Nanobody edits against a bacterial AMMECR1 domain-containing protein

A glutamate stood out at this site, a charged side chain on a helical face otherwise rich in leucine, isoleucine and alanine. The target was a bacterial AMMECR1 domain-containing protein, possibly a single domain of it, and the binder was a nanobody. All structures here were predicted, and every binding outcome was computed from them rather than measured.

Target sequence: MRPLSRLIPFILFFSTGLQVYAGENGLARFREIRANPILKAELISIVEAALLRAFGEAAELPQPKAPELRAPLGVFVTAKKNGEVRGCVGTLHPLQVGLPWEIAANLKRALFLDPRHRPVRREEIAGMEFYLTTAADPKLVDRIESISPARDAILLKAGNKEAVVLPGEAKTLRYLLAFAKVKAGIKKGDHYRVYRLSSETIKVK

Starting nanobody: QVQLQESGGGLVQAGGSLRLSCAASGSISRHLTATWYRQAPGKQREWVATMFVFGTKVYASSVEGRFTLSRDNAKNTVYLQMNSLKPEDTAVYYCNLNRNGRDYWGQGTQVTVSS

Backbone model:
Amino acid sequence: MRPLSRLIPFILFFSTGLQVYAGENGLARFREIRANPILKAELISIVEAALLRAFGEAAELPQPKAPELRAPLGVFVTAKKNGEVRGCVGTLHPLQVGLPWEIAANLKRALFLDPRHRPVRREEIAGMEFYLTTAADPKLVDRIESISPARDAILLKAGNKEAVVLPGEAKTLRYLLAFAKVKAGIKKGDHYRVYRLSSETIKVK
Amino acid sequence: QVQLQESGGGLVQAGGSLRLSCAASGSISRHLTATWYRQAPGKQREWVATMFVFGTKVYASSVEGRFTLSRDNAKNTVYLQMNSLKPEDTAVYYCNLNRNGRDYWGQGTQVTVSS
Repeated sequence: MRPLSRLIPFILFFSTGLQVYAGENGLARFREIRANPILKAELISIVEAALLRAFGEAAELPQPKAPELRAPLGVFVTAKKNGEVRGCVGTLHPLQVGLPWEIAANLKRALFLDPRHRPVRREEIAGMEFYLTTAADPKLVDRIESISPARDAILLKAGNKEAVVLPGEAKTLRYLLAFAKVKAGIKKGDHYRVYRLSSETIKVK
Repeated sequence: QVQLQESGGGLVQAGGSLRLSCAASGSISRHLTATWYRQAPGKQREWVATMFVFGTKVYASSVEGRFTLSRDNAKNTVYLQMNSLKPEDTAVYYCNLNRNGRDYWGQGTQVTVSS
């Protein structure tokens, strides 16, 4: 045991952190939700309520009892229309007190605040598809040329500046890097690292 | 003000079909979530299927592939088509409509599936 990890406050904090990661892995959570029709139906009800709320309609955001649906989790919302990305916004690390609020916040941003696209109109929703993605386990990329924009989830990181590009968001490596740098606020001359992420995706509409 | 009228229940032989209707007064079918529940005697009420405002449909595993939700906006009516009925499907079926965060319940319609 390392000396600092034997301090009671430090050990409790470290053990609590390890327990959360071991028991609350976002990738495993998404696989479990996708496999369970009741959990998936509850997830879909969260998304549908968040869609109504995004357009100013009265709906309470569901707060399910299941930990897989309640506990905080970073999540990306992808909206597609006619097979094309119409908006994609998310968080690698949770910013909300629970998954329902994280979904609601990122859904609103994907609909209205993705600078690549004009805001989504309410009448478009019925013909659109929606996906939720969680991503984790960054692995450093040694050779940038090895990246497949179609298949890889990518994290660019420079200090506290970061951006994620999901598979298929960019058609070329050059655009992927340029887009991610703008998204993260990484300036010319900044040193950055590129990571490949593991991800899990659930179609929710 | 929303008033619900459920219909389409009855007695049917196993393997048969029924179509339940949930008719709502007013022009609300485009802006509501419709859920069917069922309750057999002595059992807790069970979720069956939901159609959301934007058209997404979800089903309980016990009915998936056999039951189908649909909507007729001109008639302000939501339907539950029930095919390949089993004795286990015997229950009182309740329609719930949610409009702008408010729930409306029907009185229930009896479905009885004989062996």

Numbering runs sequentially along each chain and follows no antibody scheme. The glutamate was target E48. In the starting model, CDR2 residues F52, F54 and T56 surrounded it, while V53 met target L52 and H31 of CDR1 hydrogen-bonded to target R122. Binder W47 and V58 rested on target A41. Each mutant was made from, and compared with, the best design so far, called the parent sequence.

Mutant 1. With F54H and N100V, the binder was expected to bind far more weakly than the parent sequence. It could not be placed reliably on the target. F54 had nestled among target L51, L52, I125 and the side chains of E48, R122 and K205, whereas N100 in CDR3 only grazed target A58. A smaller, polar ring probably suited that greasy pocket poorly, though the edits were not tested separately.

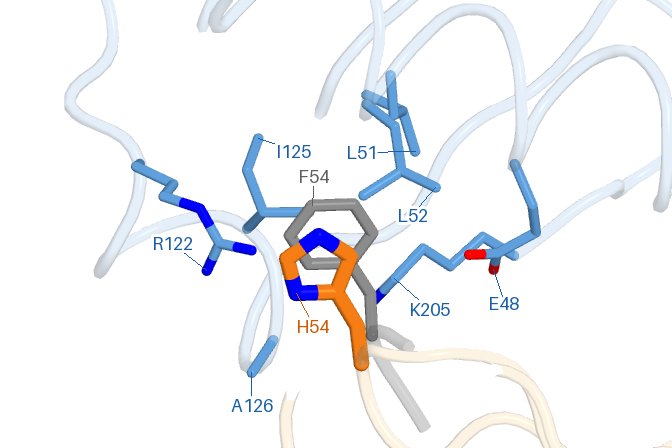
F54H laid onto the parent pose near target E48, L51, L52 and I125, with the old side chain gray, the new one orange and target residues blue. In every panel, a dashed line is a polar contact in that particular model; some don't hold up in repeat predictions, and the text doesn't count them.

Mutant 2. Swapping in H31K, V53E, F54Y and N100L left a much weaker predicted binder, with no dependable pose. V53E put a charge where valine had covered target L52, not far from the acidic E48. F54Y added a hydroxyl to a ring in largely nonpolar surroundings. Either could have been costly.

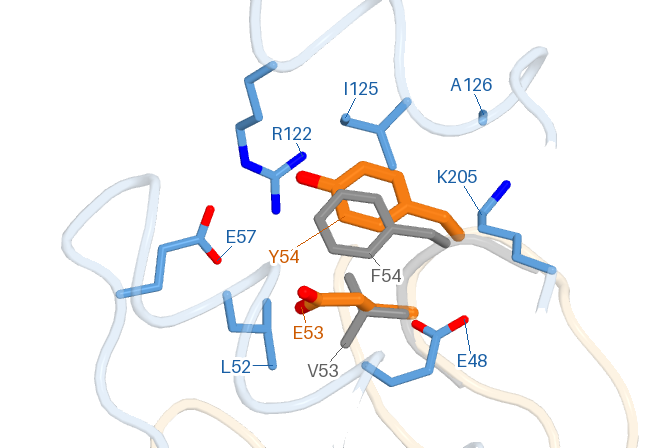
F54Y and V53E on the parent pose, near target E48, L52 and R122.

Mutant 3. When F52L, F54S and N100K were made, predicted binding was severely compromised. No trustworthy complex emerged. F52 had lain across target I44, S45 and E48, so both CDR2 rings were lost together. Serine in particular would be expected to leave most of the F54 pocket empty.

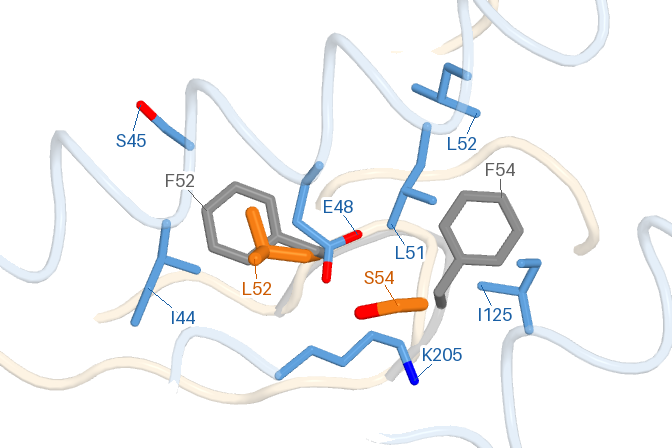
F52L and F54S on the parent pose, near target I44, E48 and L51.

Mutant 4. With F54I, T56P, V58P and G101A, the modelled grip was looser than before, and the pose was uncertain. Isoleucine kept position 54 hydrophobic but lacked a flat ring. Proline at 56 could not supply threonine's hydrogen bond to target E48. The effects at V58, beside target A41, and G101, which had no stable contact, could not be separated from these.

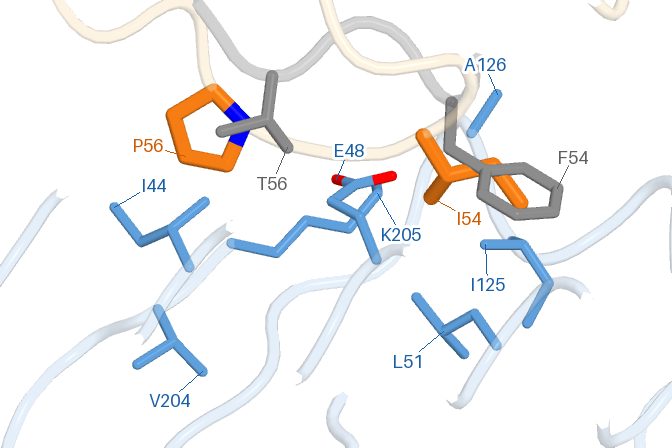
F54I and T56P on the parent pose, near target I44, E48 and I125.

Mutant 5. The T56R and G101H mutant was expected to bind much more weakly. Its placement was unreliable even with both CDR2 rings intact. T56 had touched target I44 and hydrogen-bonded to E48. Arginine can pair with glutamate, but it may have been too long here, or repelled by target K205. Replacing glycine could also have strained CDR3.

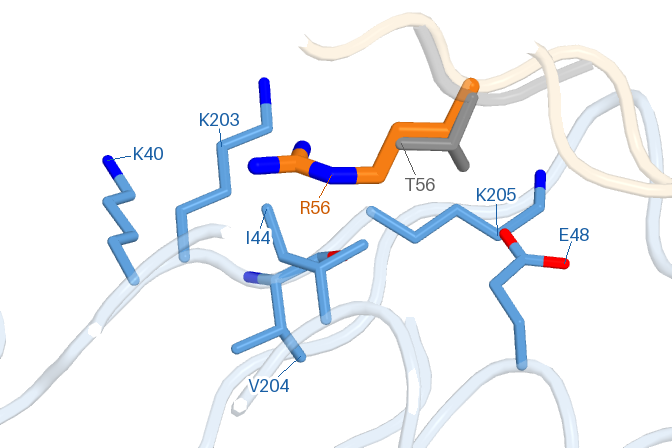
T56R on the parent pose, near target I44, E48 and K205.

Mutant 6. Introducing F52N, F54Y and G101V gave a far weaker predicted binder that found no convincing position. Asparagine offered little nonpolar surface to replace the ring over target I44, and tyrosine again brought a hydroxyl toward the pocket by target L51 and I125.

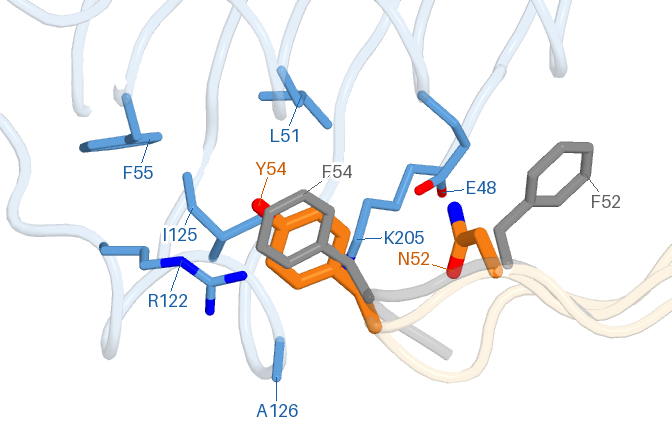
F54Y and F52N on the parent pose, near target E48, L51 and I125.

Mutant 7. With H31F, F52W and V53Y, predicted binding was improved. W52 kept the old ring's contacts, reached target A41 and hydrogen-bonded to S45. Y53 stayed against target L52 and made hydrogen bonds to R122 and, through backbone, to E48. It may have compensated for position 31, which lost its own bond to R122. Binder L32 gained target E48 and A49, while W47 and V58 left A41 and F54 left R122. All three edits were carried forward.

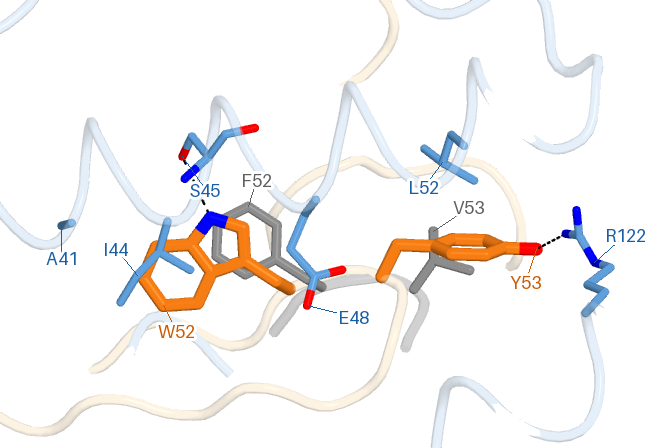
F52W and V53Y near target S45, E48, L52 and R122.

Mutant 8. After R30S, W52F and Y59N, the predicted grip was tighter than before. The pose shifted. F52 covered the same target residues as tryptophan without the bond to S45, which suggested that bond was dispensable. N59 brushed target P37, binder W47 settled on P37 and I38, and F54 regained R122, although L32 lost its contacts. Position 30 made no lasting contact in either form. This became the parent sequence.

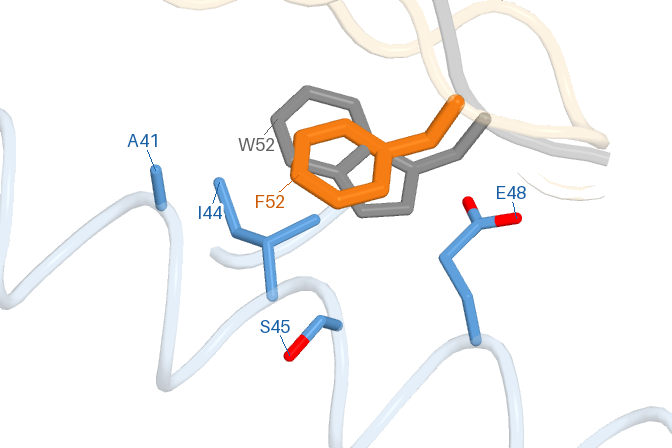
W52F near target A41, I44, S45 and E48.

Mutant 9. The mutant carrying F52V, F54D, T56H and V58Y was expected to bind far more weakly. No reliable pose was found. Aspartate put a negative charge in a mostly hydrophobic pocket beside target E48, and valine shrank the cover over I44. The larger residues at 56 and 58 may also have crowded the helix.

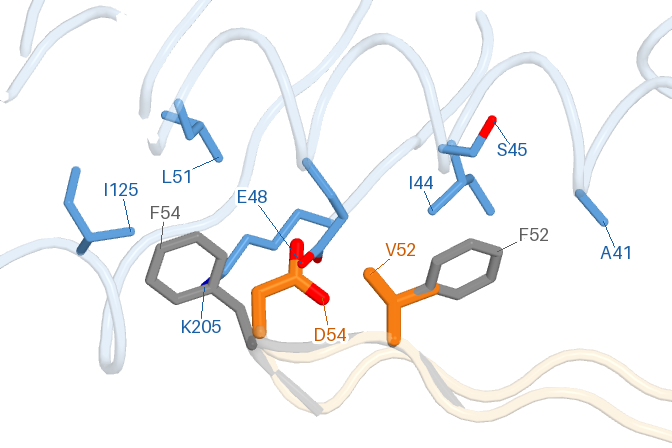
F54D and F52V on the parent pose, near target I44, E48 and L51.

Mutant 10. Swapping in F52L and F54W left a much poorer predicted binder, without a credible pose. Both replacements were hydrophobic, so shape seemed to matter too. Tryptophan may have overfilled the space between target L51, L52 and I125, or leucine may have covered I44 and S45 less well than a ring.

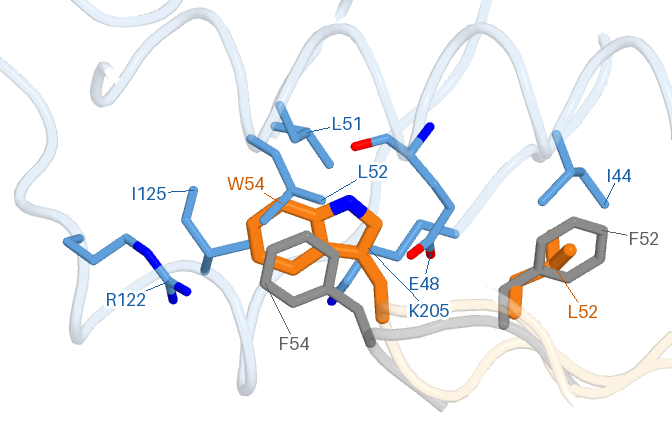
F54W and F52L on the parent pose, near target I44, L51, L52 and I125.

Mutant 11. When F54Y and V58K were made, predicted binding was badly compromised, and the new contacts could not be trusted. V58 had rested on target P37 and A41, a nonpolar patch with little to offer a lysine's charge. Tyrosine at 54 remained suspect, but again shared the loss with another edit.

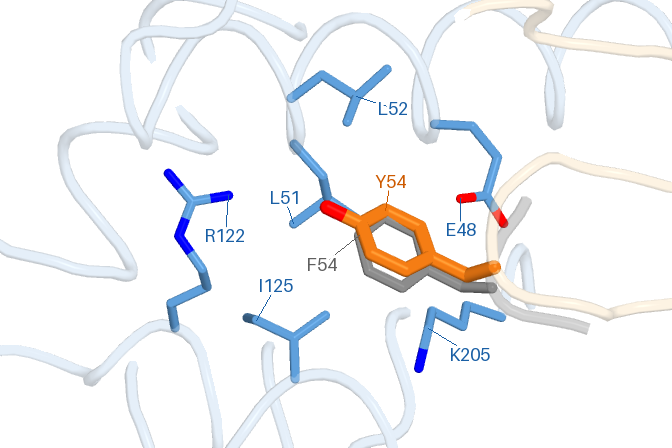
F54Y near target E48, L51, L52 and I125.

Mutant 12. With F54Y, T56A, V58I and N100R, the computed grip was far looser than before. The binder had no well-defined placement. Alanine trimmed the side chain that met target I44, and arginine added bulk near target A58. That F54Y kept losing with different companions hinted that the pocket disfavored its hydroxyl.

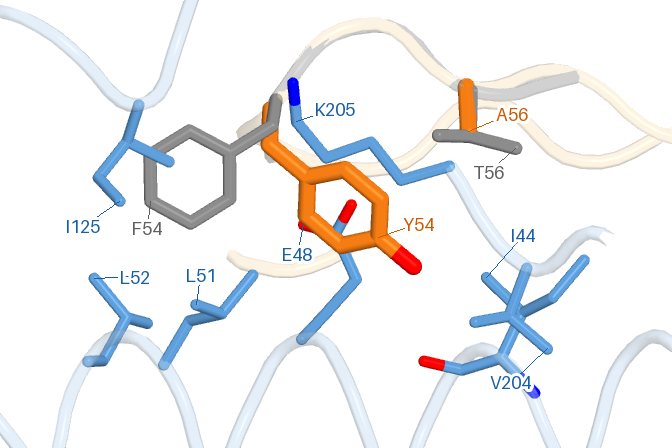
F54Y and T56A on the parent pose, near target I44, E48 and L51.

Mutant 13. The mutant with T33S, A34M, Y53V and N59Y was expected to bind more tightly than the parent sequence. V53 kept target L52 but gave up tyrosine's hydrogen bonds, and Y59 still only skimmed target P37. Binder L32 returned to target E48 and A49, while F52 lost A41 and V58 lost P37. Neither 33 nor 34 held a contact, so any effect was presumably indirect. The contacts did not clearly explain the gain. All four edits were kept.

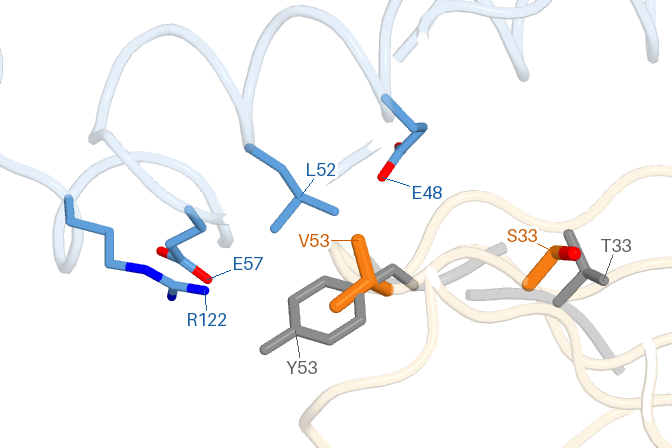
Y53V and T33S, with target E48, L52 and R122.

Mutant 14. Swapping in V58P and Y59N made a stronger predicted binder. P58 touched target I44 as well as A41, N59 remained at the fringe of target P37, and F54 gained a backbone hydrogen bond to target K205. Proline may have steadied the end of CDR2 while adding nonpolar contact, which would put the loss in mutant 4 down to its other edits. The pair was carried forward.

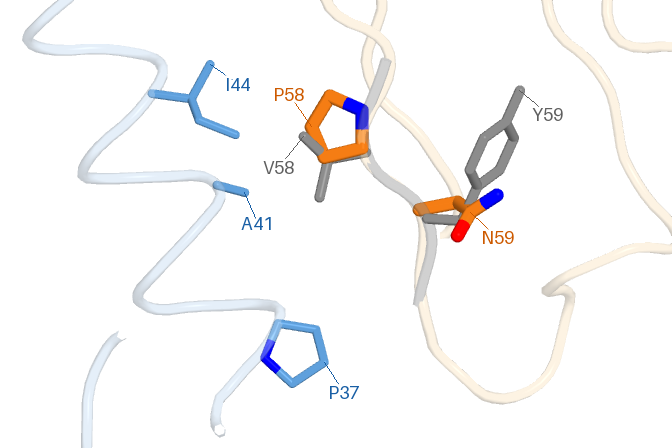
V58P and Y59N near target P37, A41 and I44.

Mutant 15. With F52Y, T56I and G101H, predicted binding was heavily compromised, leaving the pose in doubt. Isoleucine resembles threonine in shape but could not keep its hydrogen bond to target E48. Tyrosine added a hydroxyl near target S45, and histidine added bulk where G101 had grazed target E60. As in mutant 5, positions 56 and 101 changed together, so neither could be singled out.

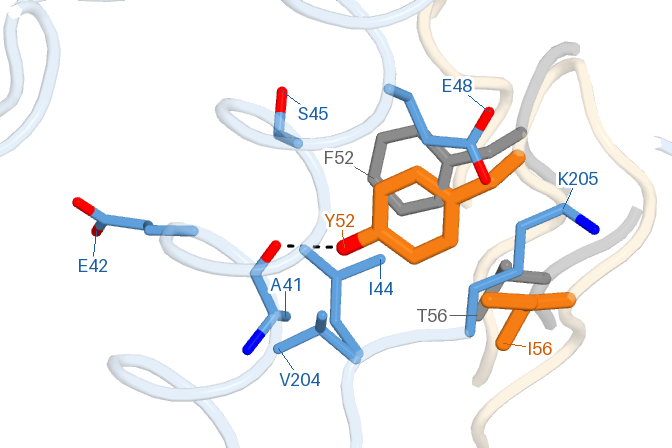
F52Y and T56I near target I44, S45 and E48.

Mutant 16. After F52W, F54I and P58I, the modelled grip was much looser than before, with no secure placement. Tryptophan at 52 had been accommodated in mutant 7. The likelier causes were therefore the loss of the ring by target L51 and I125 and of the proline against A41 and I44.

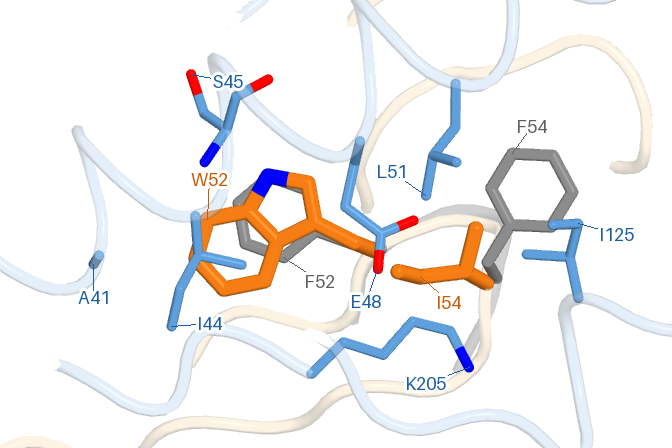
F54I and F52W on the parent pose, near target I44, E48, L51 and I125.

Mutant 17. The P58V, N59Y and N100G mutant was expected to bind far more weakly. V58 kept target A41 but lost I44, and Y59 hardly reached P37. In the parent sequence, N100 had lain against target A58 and hydrogen-bonded to the backbone of E60, whereas glycine merely brushed E60. The other two edits simply restored mutant 13, so the size of the drop suggested that the asparagine contributed.

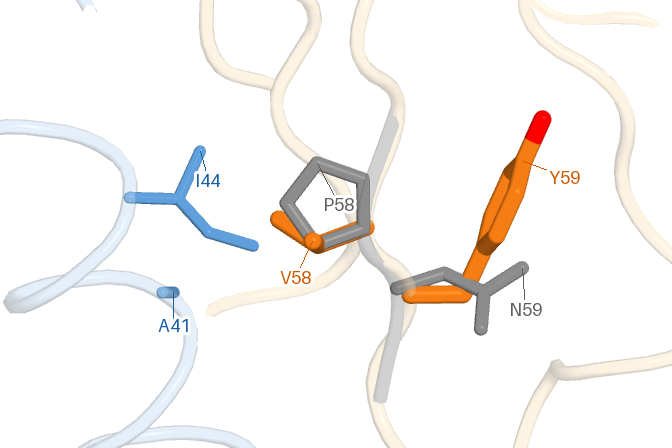
P58V and N59Y, with target A41 and I44.

Mutant 18. Swapping in F52N and F54H left a much weaker predicted binder whose pose could not be established. Both phenylalanines flanking target E48 became smaller and more polar. Any new hydrogen bonds apparently could not repay the lost cover over target I44, L51, L52 and I125.

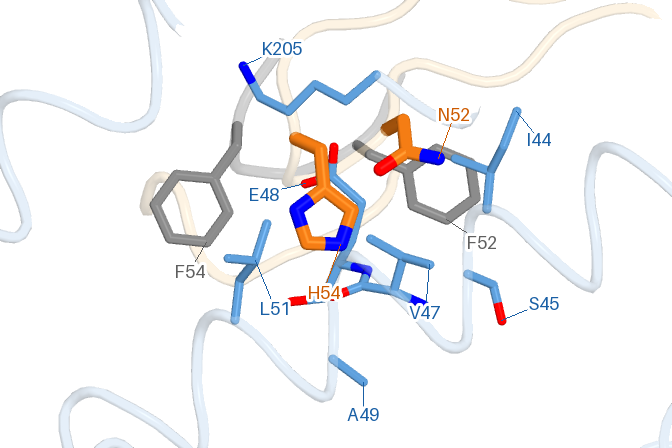
F54H and F52N on the parent pose, near target I44, E48 and L51.

Mutant 14 was the best design overall, predicted to bind far better than the start and with a confidently modelled interface. It differed from the start by R30S, H31F, T33S, A34M, V58P and Y59N.

Final nanobody: QVQLQESGGGLVQAGGSLRLSCAASGSISSFLSMTWYRQAPGKQREWVATMFVFGTKPNASSVEGRFTLSRDNAKNTVYLQMNSLKPEDTAVYYCNLNRNGRDYWGQGTQVTVSS

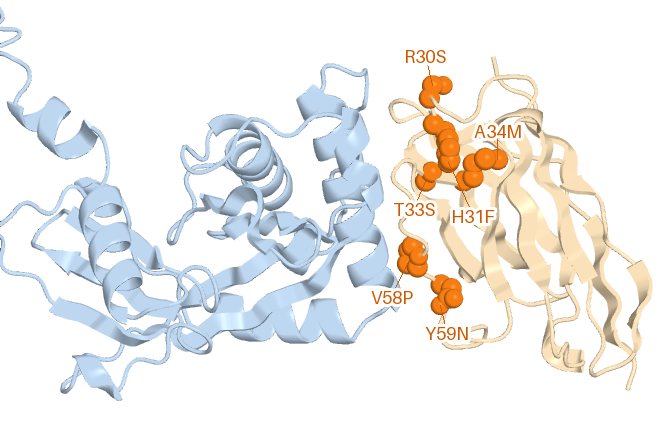
The final complex, with the target pale blue, the binder pale orange and side chains that differ from the start as orange spheres.

The predictions favored a mostly nonpolar CDR2 wrapped around target E48. Chiefly, they favored phenylalanine at binder 54, set among target L51, L52, R122, I125 and K205. Every mutant that replaced it lost, although each carried other edits. Position 52 did best with phenylalanine or tryptophan over target I44 and S45, and position 53 with valine or tyrosine against L52. Threonine at 56 could both touch I44 and hydrogen-bond to E48, and no mutant lacking it won.

Around that core, the models favored a compact nonpolar residue at binder 58, with proline in the best design, against target A41 and I44. Binder L32 covered target E48 and A49, W47 covered P37 and A41, and asparagine at 100 reached the target's A58 and E60 loop. On these predictions, the things to avoid were new charges in the CDR2 contact patch, small or polar residues at 52, any change at 54, loss of the threonine at 56, and glycine at 100.